Reshaping an antibody against a PIN domain nuclease

The surface this antibody covers is a run of helices and loops on a PIN domain nuclease, part of a bacterial toxin-antitoxin system. Greasy side chains sit there beside several acidic ones. Nothing was measured: the structures were computed, and the effect of each sequence change was inferred from how a structure prediction model judged the interface.

Target sequence: MNILLDTHILIWSIVDPDQIPKPILNKIEDSGNKVYVSYITLWEIALKQSIGKLDLKGFDIKDLPDFCIQQGFEFISLESSDSLGISNLPSKENHRDPFDRMLIVQAKNRDYFFASVDEKMDQYRADGLKLLNS

Starting antibody, heavy then light variable domain: VH: EVQLVESGGGLVQPGGSLRLSCAASGYTFSFYGINWVRQAPGKGLEWMGWIRSRNSNAIYADSVKGRFTFSLDTSKSTAYLQMNSLRAEDTAVYYCARQNSTFALDYWGQGTLVTVSS VL: DIQMTQSPSSLSASVGDRVTITCKASQNVDRYLAWYQQKPGKAPKALIYSASYLQSGVPYRFSGSGSGTDFTLTISSLQPEDFATYYCQQSRKFIGTFGQGTKVEIK

Predicted structure:
Amino acid sequence: MNILLDTHILIWSIVDPDQIPKPILNKIEDSGNKVYVSYITLWEIALKQSIGKLDLKGFDIKDLPDFCIQQGFEFISLESSDSLGISNLPSKENHRDPFDRMLIVQAKNRDYFFASVDEKMDQYRADGLKLLNS
Amino acid sequence: EVQLVESGGGLVQPGGSLRLSCAASGYTFSFYGINWVRQAPGKGLEWMGWIRSRNSNAIYADSVKGRFTFSLDTSKSTAYLQMNSLRAEDTAVYYCARQNSTFALDYWGQGTLVTVSS
Amino acid sequence: DIQMTQSPSSLSASVGDRVTITCKASQNVDRYLAWYQQKPGKAPKALIYSASYLQSGVPYRFSGSGSGTDFTLTISSLQPEDFATYYCQQSRKFIGTFGQGTKVEIK
């Protein structure tokens, strides 16, 4: 299967891999699966660090691309269909994070499973999101 | 608790071969690299290289490249060091150590002694 | 290859002294520098990572500073259990290199 990581799962892989839930971890470790990281996630990490909302415990964000490659993760970039596709993603009253919503669109556009621990993601199953959250 | 346990050390003749094991427990094996470090009697630490579990990427120091091979058995959370064409200067205590995301070696095994002598 | 040079090679100090050990890299290693403590017959133990971050469980009397090529390990008040050999290690570009070590002995 093809798996897109949410930002929180990538952060855990850097600072605290033991926090990744075992069901998600097992799918990431399976050599038959491909694991993807979006450039939107890199942007979110860089932004949050720049405004003081994220501490990577001495990890330098300029090394994120090399770290991901060393972990065997592949990147996806932002396509115009991703950017415009958010207009077709129904609004959710309790979930408005623009980074998460962009990742959801990217996962949907590529038919990828989305790895997240956020229970609010379950409501996007009705919109065609495949989840890897248990 | 994080544990690393080396085994397989012993006496071997020059030109011989030996395989060391590093059994890991207490953490998510696939997200950390395993480094091999050796220390000759009365000498400092010598980095030998590392291997990472997810894609089995390995990097070797020039001093061991071509003679030594790192490998993993992820189902057993175990790293291996295959040593071939051993020389007297390979006599050392061999450590395995866990590499974190900042590339520091945060947990070490107790070491296993390899003696290369006639 | 990056060469790591520690100073001094050895030192004698009394309990309570402030001890400073330096590590110099032959080229820029950014903040990819760690410090280790090794007692005779024991495996090394991590003290500092990323130049200045204290490893969990390490006493606050240990601190690290520096970036680029010049790094320092400081023990603010030497304790009896701190007699050991200390090593720096750089890991820029996923290649590790140790300094030659600094032996700290009681006076």

Residues are numbered sequentially along each chain, with H: for heavy and L: for light; residues without a prefix belong to the target. In the starting model, H:Phe31 packed among Ser13, Pro17, Ile20, Leu25 and Ile28, while the light chain met Lys57, Gly58, Asp63 and Asp66.

1. The first design put asparagine in place of H:Tyr27, which only grazed Asp18 from the first heavy-chain loop, and arginine in place of H:Asn55, which lightly touched Ile69, Gln70 and Gly72 from the second. The pair was predicted to be neutral, so the starting antibody remained the baseline. The arginine side chain gained a hydrogen bond to the backbone of Gly72, but H:Thr28 lost its hydrogen bonds to Asp18. Gain and loss may have cancelled.

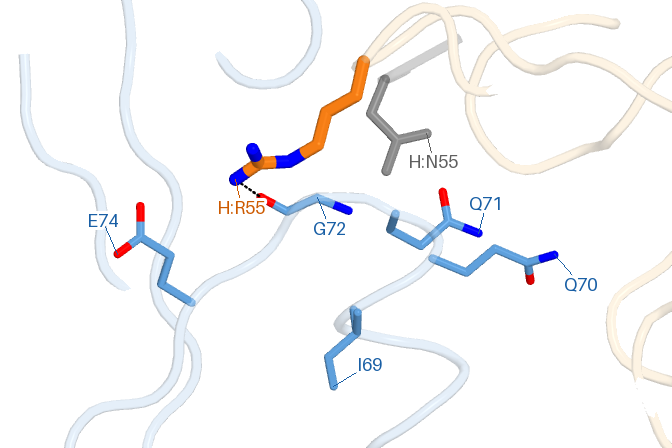
Arginine in place of H:Asn55, near Ile69, Gln70, Gln71, Gly72 and Glu74; old side chain gray, new one orange, target blue. In every panel, a dashed line is a polar contact in that particular model; the text goes by what most predictions agree on, which may be fewer bonds.

2. Next came glutamine in place of H:Tyr32, which rested on Pro17, and proline in place of H:Arg52, which lay along Gln70. The modelled interface neither improved nor deteriorated, and the baseline stood. The glutamine still rested on Pro17, while the proline hardly reached Gln70 and Gln71. H:Ser30 and H:Ser101 also lost hydrogen bonds, so the contacts do not explain the even result.

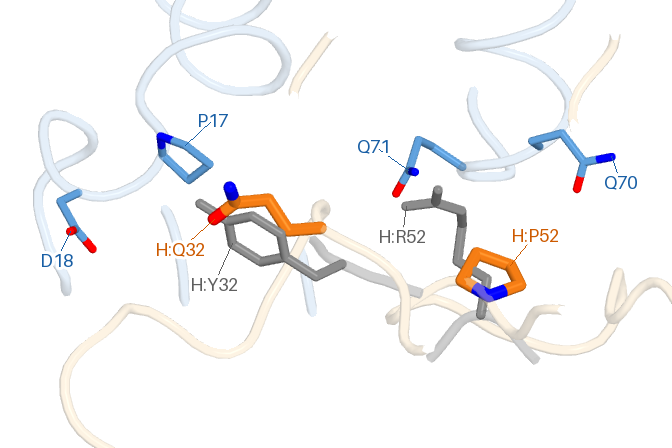
Proline in place of H:Arg52 and glutamine in place of H:Tyr32, near Pro17, Asp18, Gln70 and Gln71.

3. This design carried histidine in place of H:Thr28, whose backbone and side chain both hydrogen-bonded to Asp18, and methionine in place of H:Ser101, a third-loop residue whose side chain bonded to the backbone of Ile14. In silico it performed on a par with the baseline, which was kept. The histidine lay against Asp18, Lys22 and Leu25; the methionine covered Ile14, Val15, Lys57 and Phe59. Wider greasy contact possibly offset the lost hydrogen bonds.

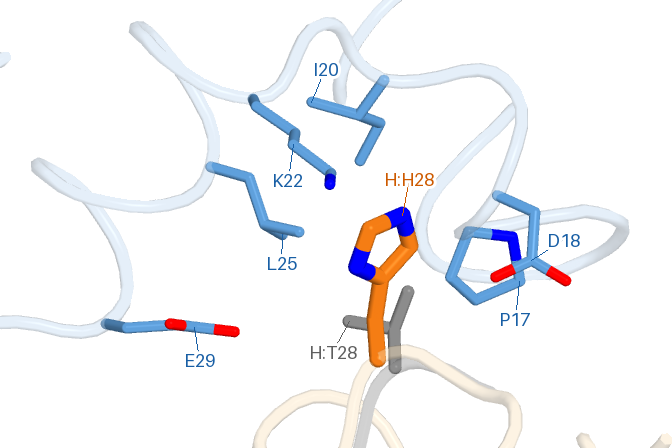
Histidine in place of H:Thr28, near Pro17, Asp18, Ile20, Lys22, Leu25 and Glu29.

4. Here phenylalanine went in place of H:Ser30, whose side chain hydrogen-bonded to Glu29, and isoleucine in place of H:Asn55, still a light contact. This design outperformed the baseline in silico and replaced it, carrying both replacements forward. The phenylalanine packed against Ile28 and Glu29, the isoleucine against Gln70. Both were larger and greasier than what they replaced, which may have helped, though their shares cannot be separated.

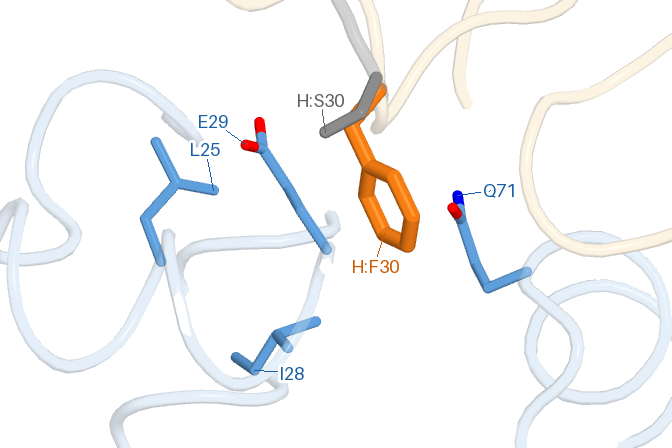
Phenylalanine in place of H:Ser30, near Leu25, Ile28, Glu29 and Gln71.

5. The fifth design had tryptophan in place of H:Ser101, which touched Ile14, Phe59 and Phe67, and lysine in place of L:Tyr32, a first-loop residue hydrogen-bonded to Asp63. It was expected to be a stronger binder, and with both replacements it became the baseline. The tryptophan spread over Ile14, Val15, Lys57 and Phe59, and its side chain bonded to the backbone of Lys57. The lysine formed salt bridges with Asp60 and Asp63; that match of opposite charges probably contributed.

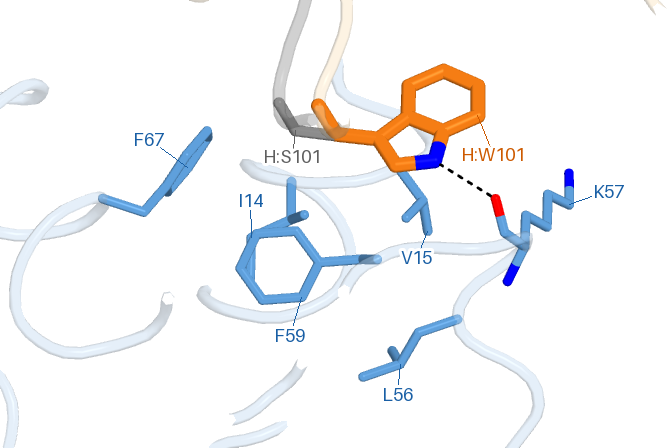
Tryptophan in place of H:Ser101, near Ile14, Val15, Leu56, Lys57, Phe59 and Phe67.

6. Tyrosine then stood in place of H:Phe31, still packed among its greasy neighbors, and arginine in place of H:Thr102, which rested on Gly58. The combination was predicted to be strongly deleterious, and the baseline was retained. The tyrosine gave up Ile28 and touched Gln71 instead; the arginine side chain bonded to the backbone of Lys57, where H:Trp101 lost its own bond. A hydroxyl among greasy residues is a plausible cause, but the arginine may share the blame.

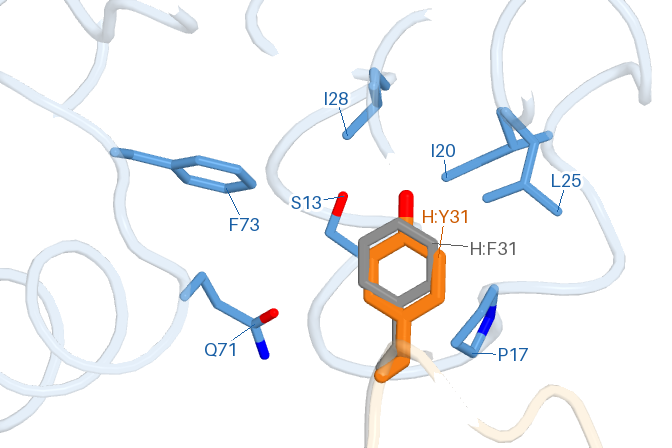
Tyrosine in place of H:Phe31, near Ser13, Pro17, Ile20, Leu25, Ile28, Gln71 and Phe73.

7. Glutamate was placed in place of H:Tyr27, again only a light touch on Asp18, and glycine in place of L:Tyr53, a second-loop residue lying on Lys57 and Gly58. The modelled interface deteriorated sharply, so neither replacement was kept. The glutamate put a negative charge near Asp18, and the glycine held no lasting contact. Repulsion between like charges probably hurt, although the lost tyrosine contact could matter as much.

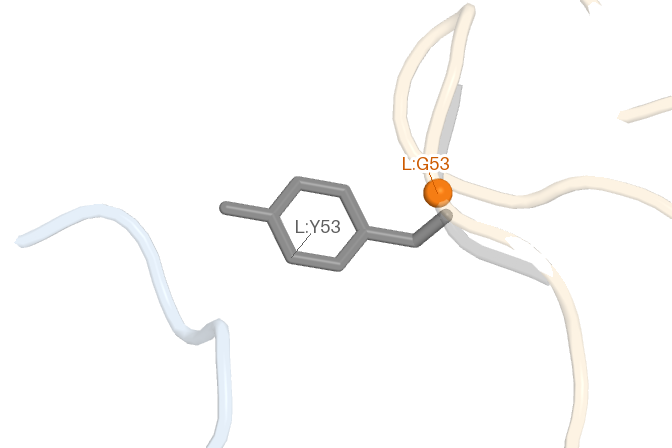
Glycine in place of L:Tyr53, with the old binder laid onto the new pose; no target residue is close enough to be drawn.

8. Two large side chains were cut back: serine in place of H:Phe30, which packed on Ile28 and Glu29, and alanine in place of H:Trp101, which covered Ile14, Val15, Lys57 and Phe59. Together they were predicted to be neutral, and the baseline did not change. The serine hydrogen-bonded to Glu29, and the alanine touched Ile14, Phe59 and Phe67. The side chain of L:Tyr49 also bonded to the backbone of Lys57, which may have repaid some of the lost bulk.

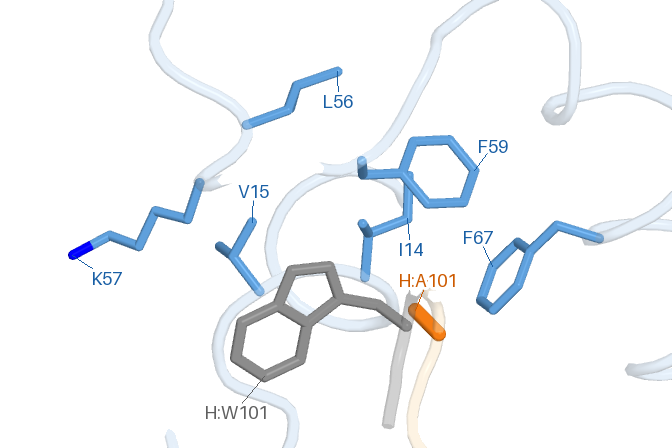
Alanine in place of H:Trp101, near Ile14, Val15, Leu56, Lys57, Phe59 and Phe67.

9. Serine now appeared twice, in place of H:Thr28, which touched Pro17 and Leu25 and hydrogen-bonded to Asp18, and in place of H:Phe30, with its hold on Ile28 and Glu29. No real change was expected in binding, so the baseline stayed put. Serine 28 kept only its side-chain bond to Asp18, and serine 30 lay against Glu29 alone. Contacts were lost without a predicted penalty, and the model does not show why.

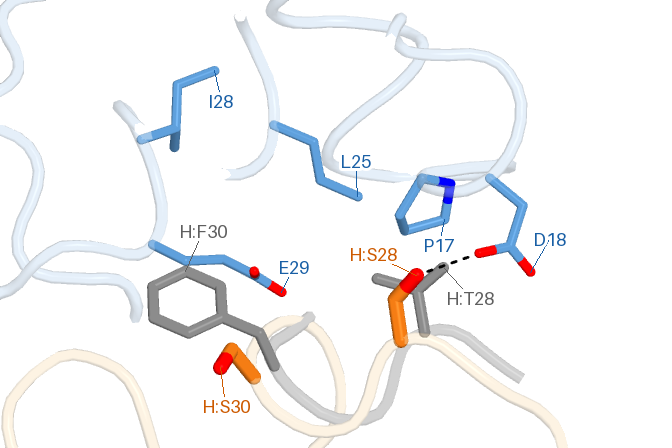
Serine in place of H:Thr28 and of H:Phe30, near Pro17, Asp18, Leu25, Ile28 and Glu29.

10. This design combined tryptophan in place of H:Phe103, which packed on Phe67, with aspartate in place of L:Tyr49, a framework residue just reaching Lys57. It underperformed the baseline in silico and was dropped. The tryptophan merely brushed Asp63 and Gln70, and the aspartate made no lasting contact. L:Lys32 lost its salt bridge with Asp60, and L:Ser50 its bond to the backbone of Gly58. The bulkier ring may have disturbed its surroundings, but the aspartate is not cleared.

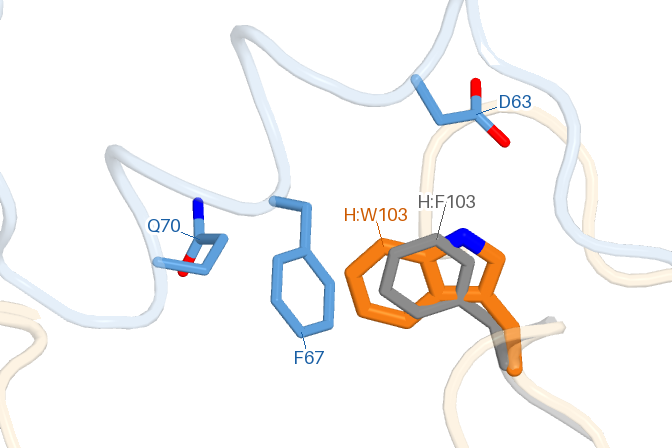
Tryptophan in place of H:Phe103, near Asp63, Phe67 and Gln70.

11. Three replacements came together: methionine in place of H:Phe31, in its greasy pocket; alanine in place of H:Trp101, spread from Ile14 to Phe59; and tyrosine in place of L:Phe94, a third-loop residue packed on Asp66. The modelled interface improved, and all three entered the new baseline. The methionine kept Ser13 and Pro17, and its backbone hydrogen-bonded to Gln71. The alanine touched Ile14, Phe59 and Phe67. The tyrosine stayed on Asp66 and added a hydrogen bond, a likely but unisolated benefit.

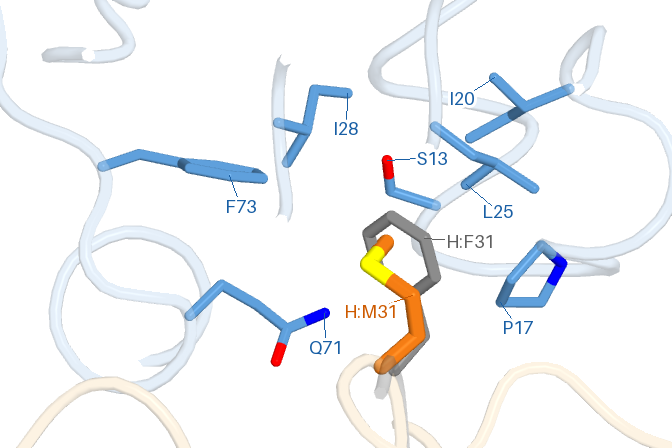
Methionine in place of H:Phe31, near Ser13, Pro17, Ile20, Leu25, Ile28, Gln71 and Phe73.

12. Serine was tried once more in place of H:Phe30, now packed on Leu25, Ile28 and Glu29, alongside tyrosine in place of L:Lys32, which held a salt bridge with Asp63. The result was expected to be a weaker binder, and the baseline remained. The serine hydrogen-bonded to Glu29 and the tyrosine to Asp63. Losing the positive charge beside Asp63 may be the reason, though the serine cannot be ruled out.

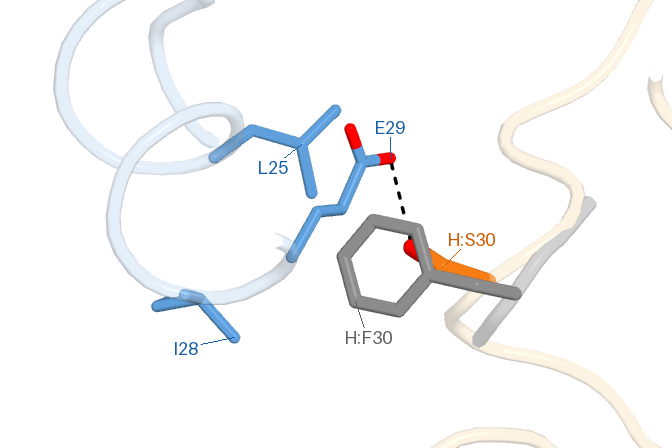
Serine in place of H:Phe30, near Leu25, Ile28 and Glu29.

13. Threonine took two places, that of H:Tyr27, close to Asp18, and that of L:Tyr53, lying on Lys57 and Gly58. The pair was predicted to be deleterious, so the baseline was unchanged. Threonine 27 hydrogen-bonded to Asp18, but H:Thr28 lost its side-chain bond there. Threonine 53 only skimmed Gly58. The smaller contact surface at that light-chain position probably counted against it.

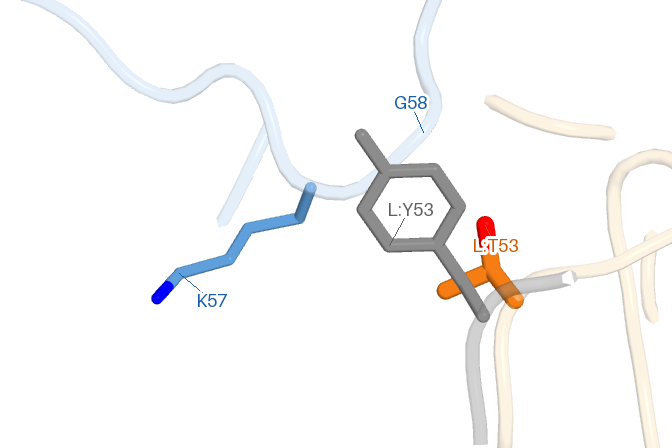
Threonine in place of L:Tyr53, near Lys57 and Gly58.

14. Both changes here were leucines in the light chain, in place of L:Gln55 in the second loop and L:Lys93 in the third. Neither old residue held a lasting contact with the target. Even so, the design outperformed the baseline in silico, and both leucines were carried forward. Neither one touched the target steadily either, so the contacts offer no explanation.

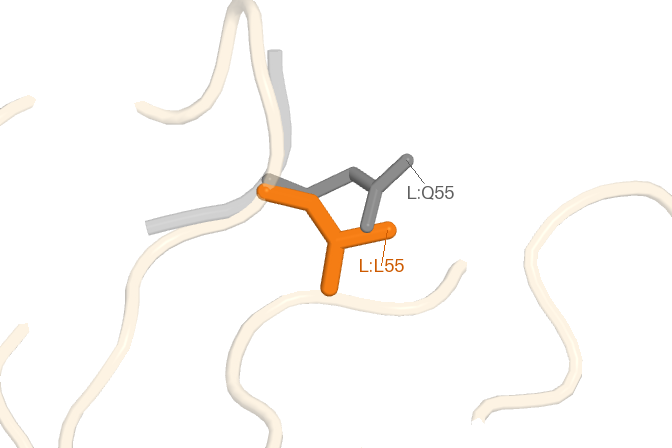
Leucine in place of L:Gln55; no target residue is close enough to be drawn.

15. Alanine replaced H:Phe30, which packed on Leu25, Ile28 and Glu29, and valine went in place of H:Tyr32, which rested on Pro17. This design was expected to be a much weaker binder, and the baseline held. The alanine lost Ile28, the valine barely met Pro17, and H:Thr28 lost its hydrogen bonds to Asp18. Removing two aromatic rings side by side probably left too little surface, though neither loss was tested alone.

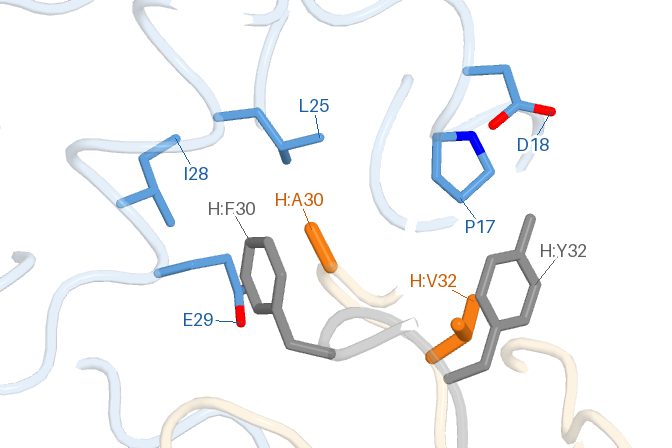
Alanine in place of H:Phe30 and valine in place of H:Tyr32, near Pro17, Asp18, Leu25, Ile28 and Glu29.

The best design overall was therefore the fourteenth, predicted to be a far stronger binder than the starting antibody.

Final antibody, heavy then light variable domain: VH: EVQLVESGGGLVQPGGSLRLSCAASGYTFFMYGINWVRQAPGKGLEWMGWIRSRISNAIYADSVKGRFTFSLDTSKSTAYLQMNSLRAEDTAVYYCARQNATFALDYWGQGTLVTVSS VL: DIQMTQSPSSLSASVGDRVTITCKASQNVDRKLAWYQQKPGKAPKALIYSASYLLSGVPYRFSGSGSGTDFTLTISSLQPEDFATYYCQQSRLYIGTFGQGTKVEIK

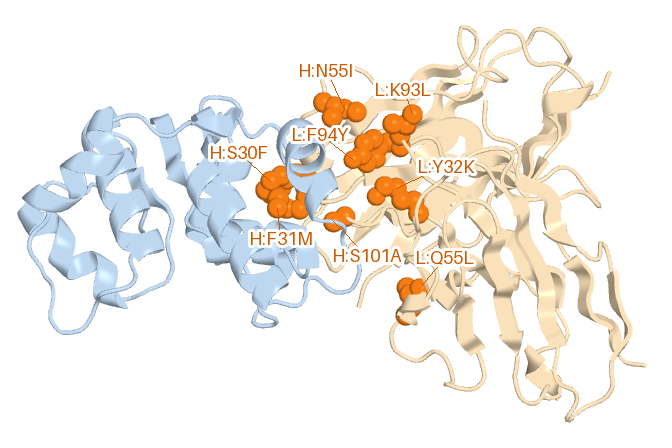
The whole final complex, target pale blue and binder pale orange, with the side chains that differ from the start as orange spheres.

What did this target want from a binder? Around Pro17, Leu25 and Ile28, the predictions favored greasy or aromatic side chains from the first heavy-chain loop. Phenylalanine at H:30 came in with a gain; serine there was tolerated in two pairings but not a third. Methionine or phenylalanine suited H:31, whereas tyrosine arrived with a large loss. H:Tyr32 tolerated glutamine, but not valine when alanine sat at H:30. H:101 was permissive, accepting small and large side chains alike.

On the light chain, the acidic patch favored lysine at L:32, facing Asp63, and tyrosine at L:94, facing Asp66. Tyrosine at L:53 was worth keeping over Lys57 and Gly58, since both smaller substitutes came with losses, each alongside a change at H:27. The predictions also advised against a negative charge near Asp18 and against disturbing H:Phe103 and L:Tyr49 together. Most replacements were tested in company, so these remain leanings, to be checked one position at a time.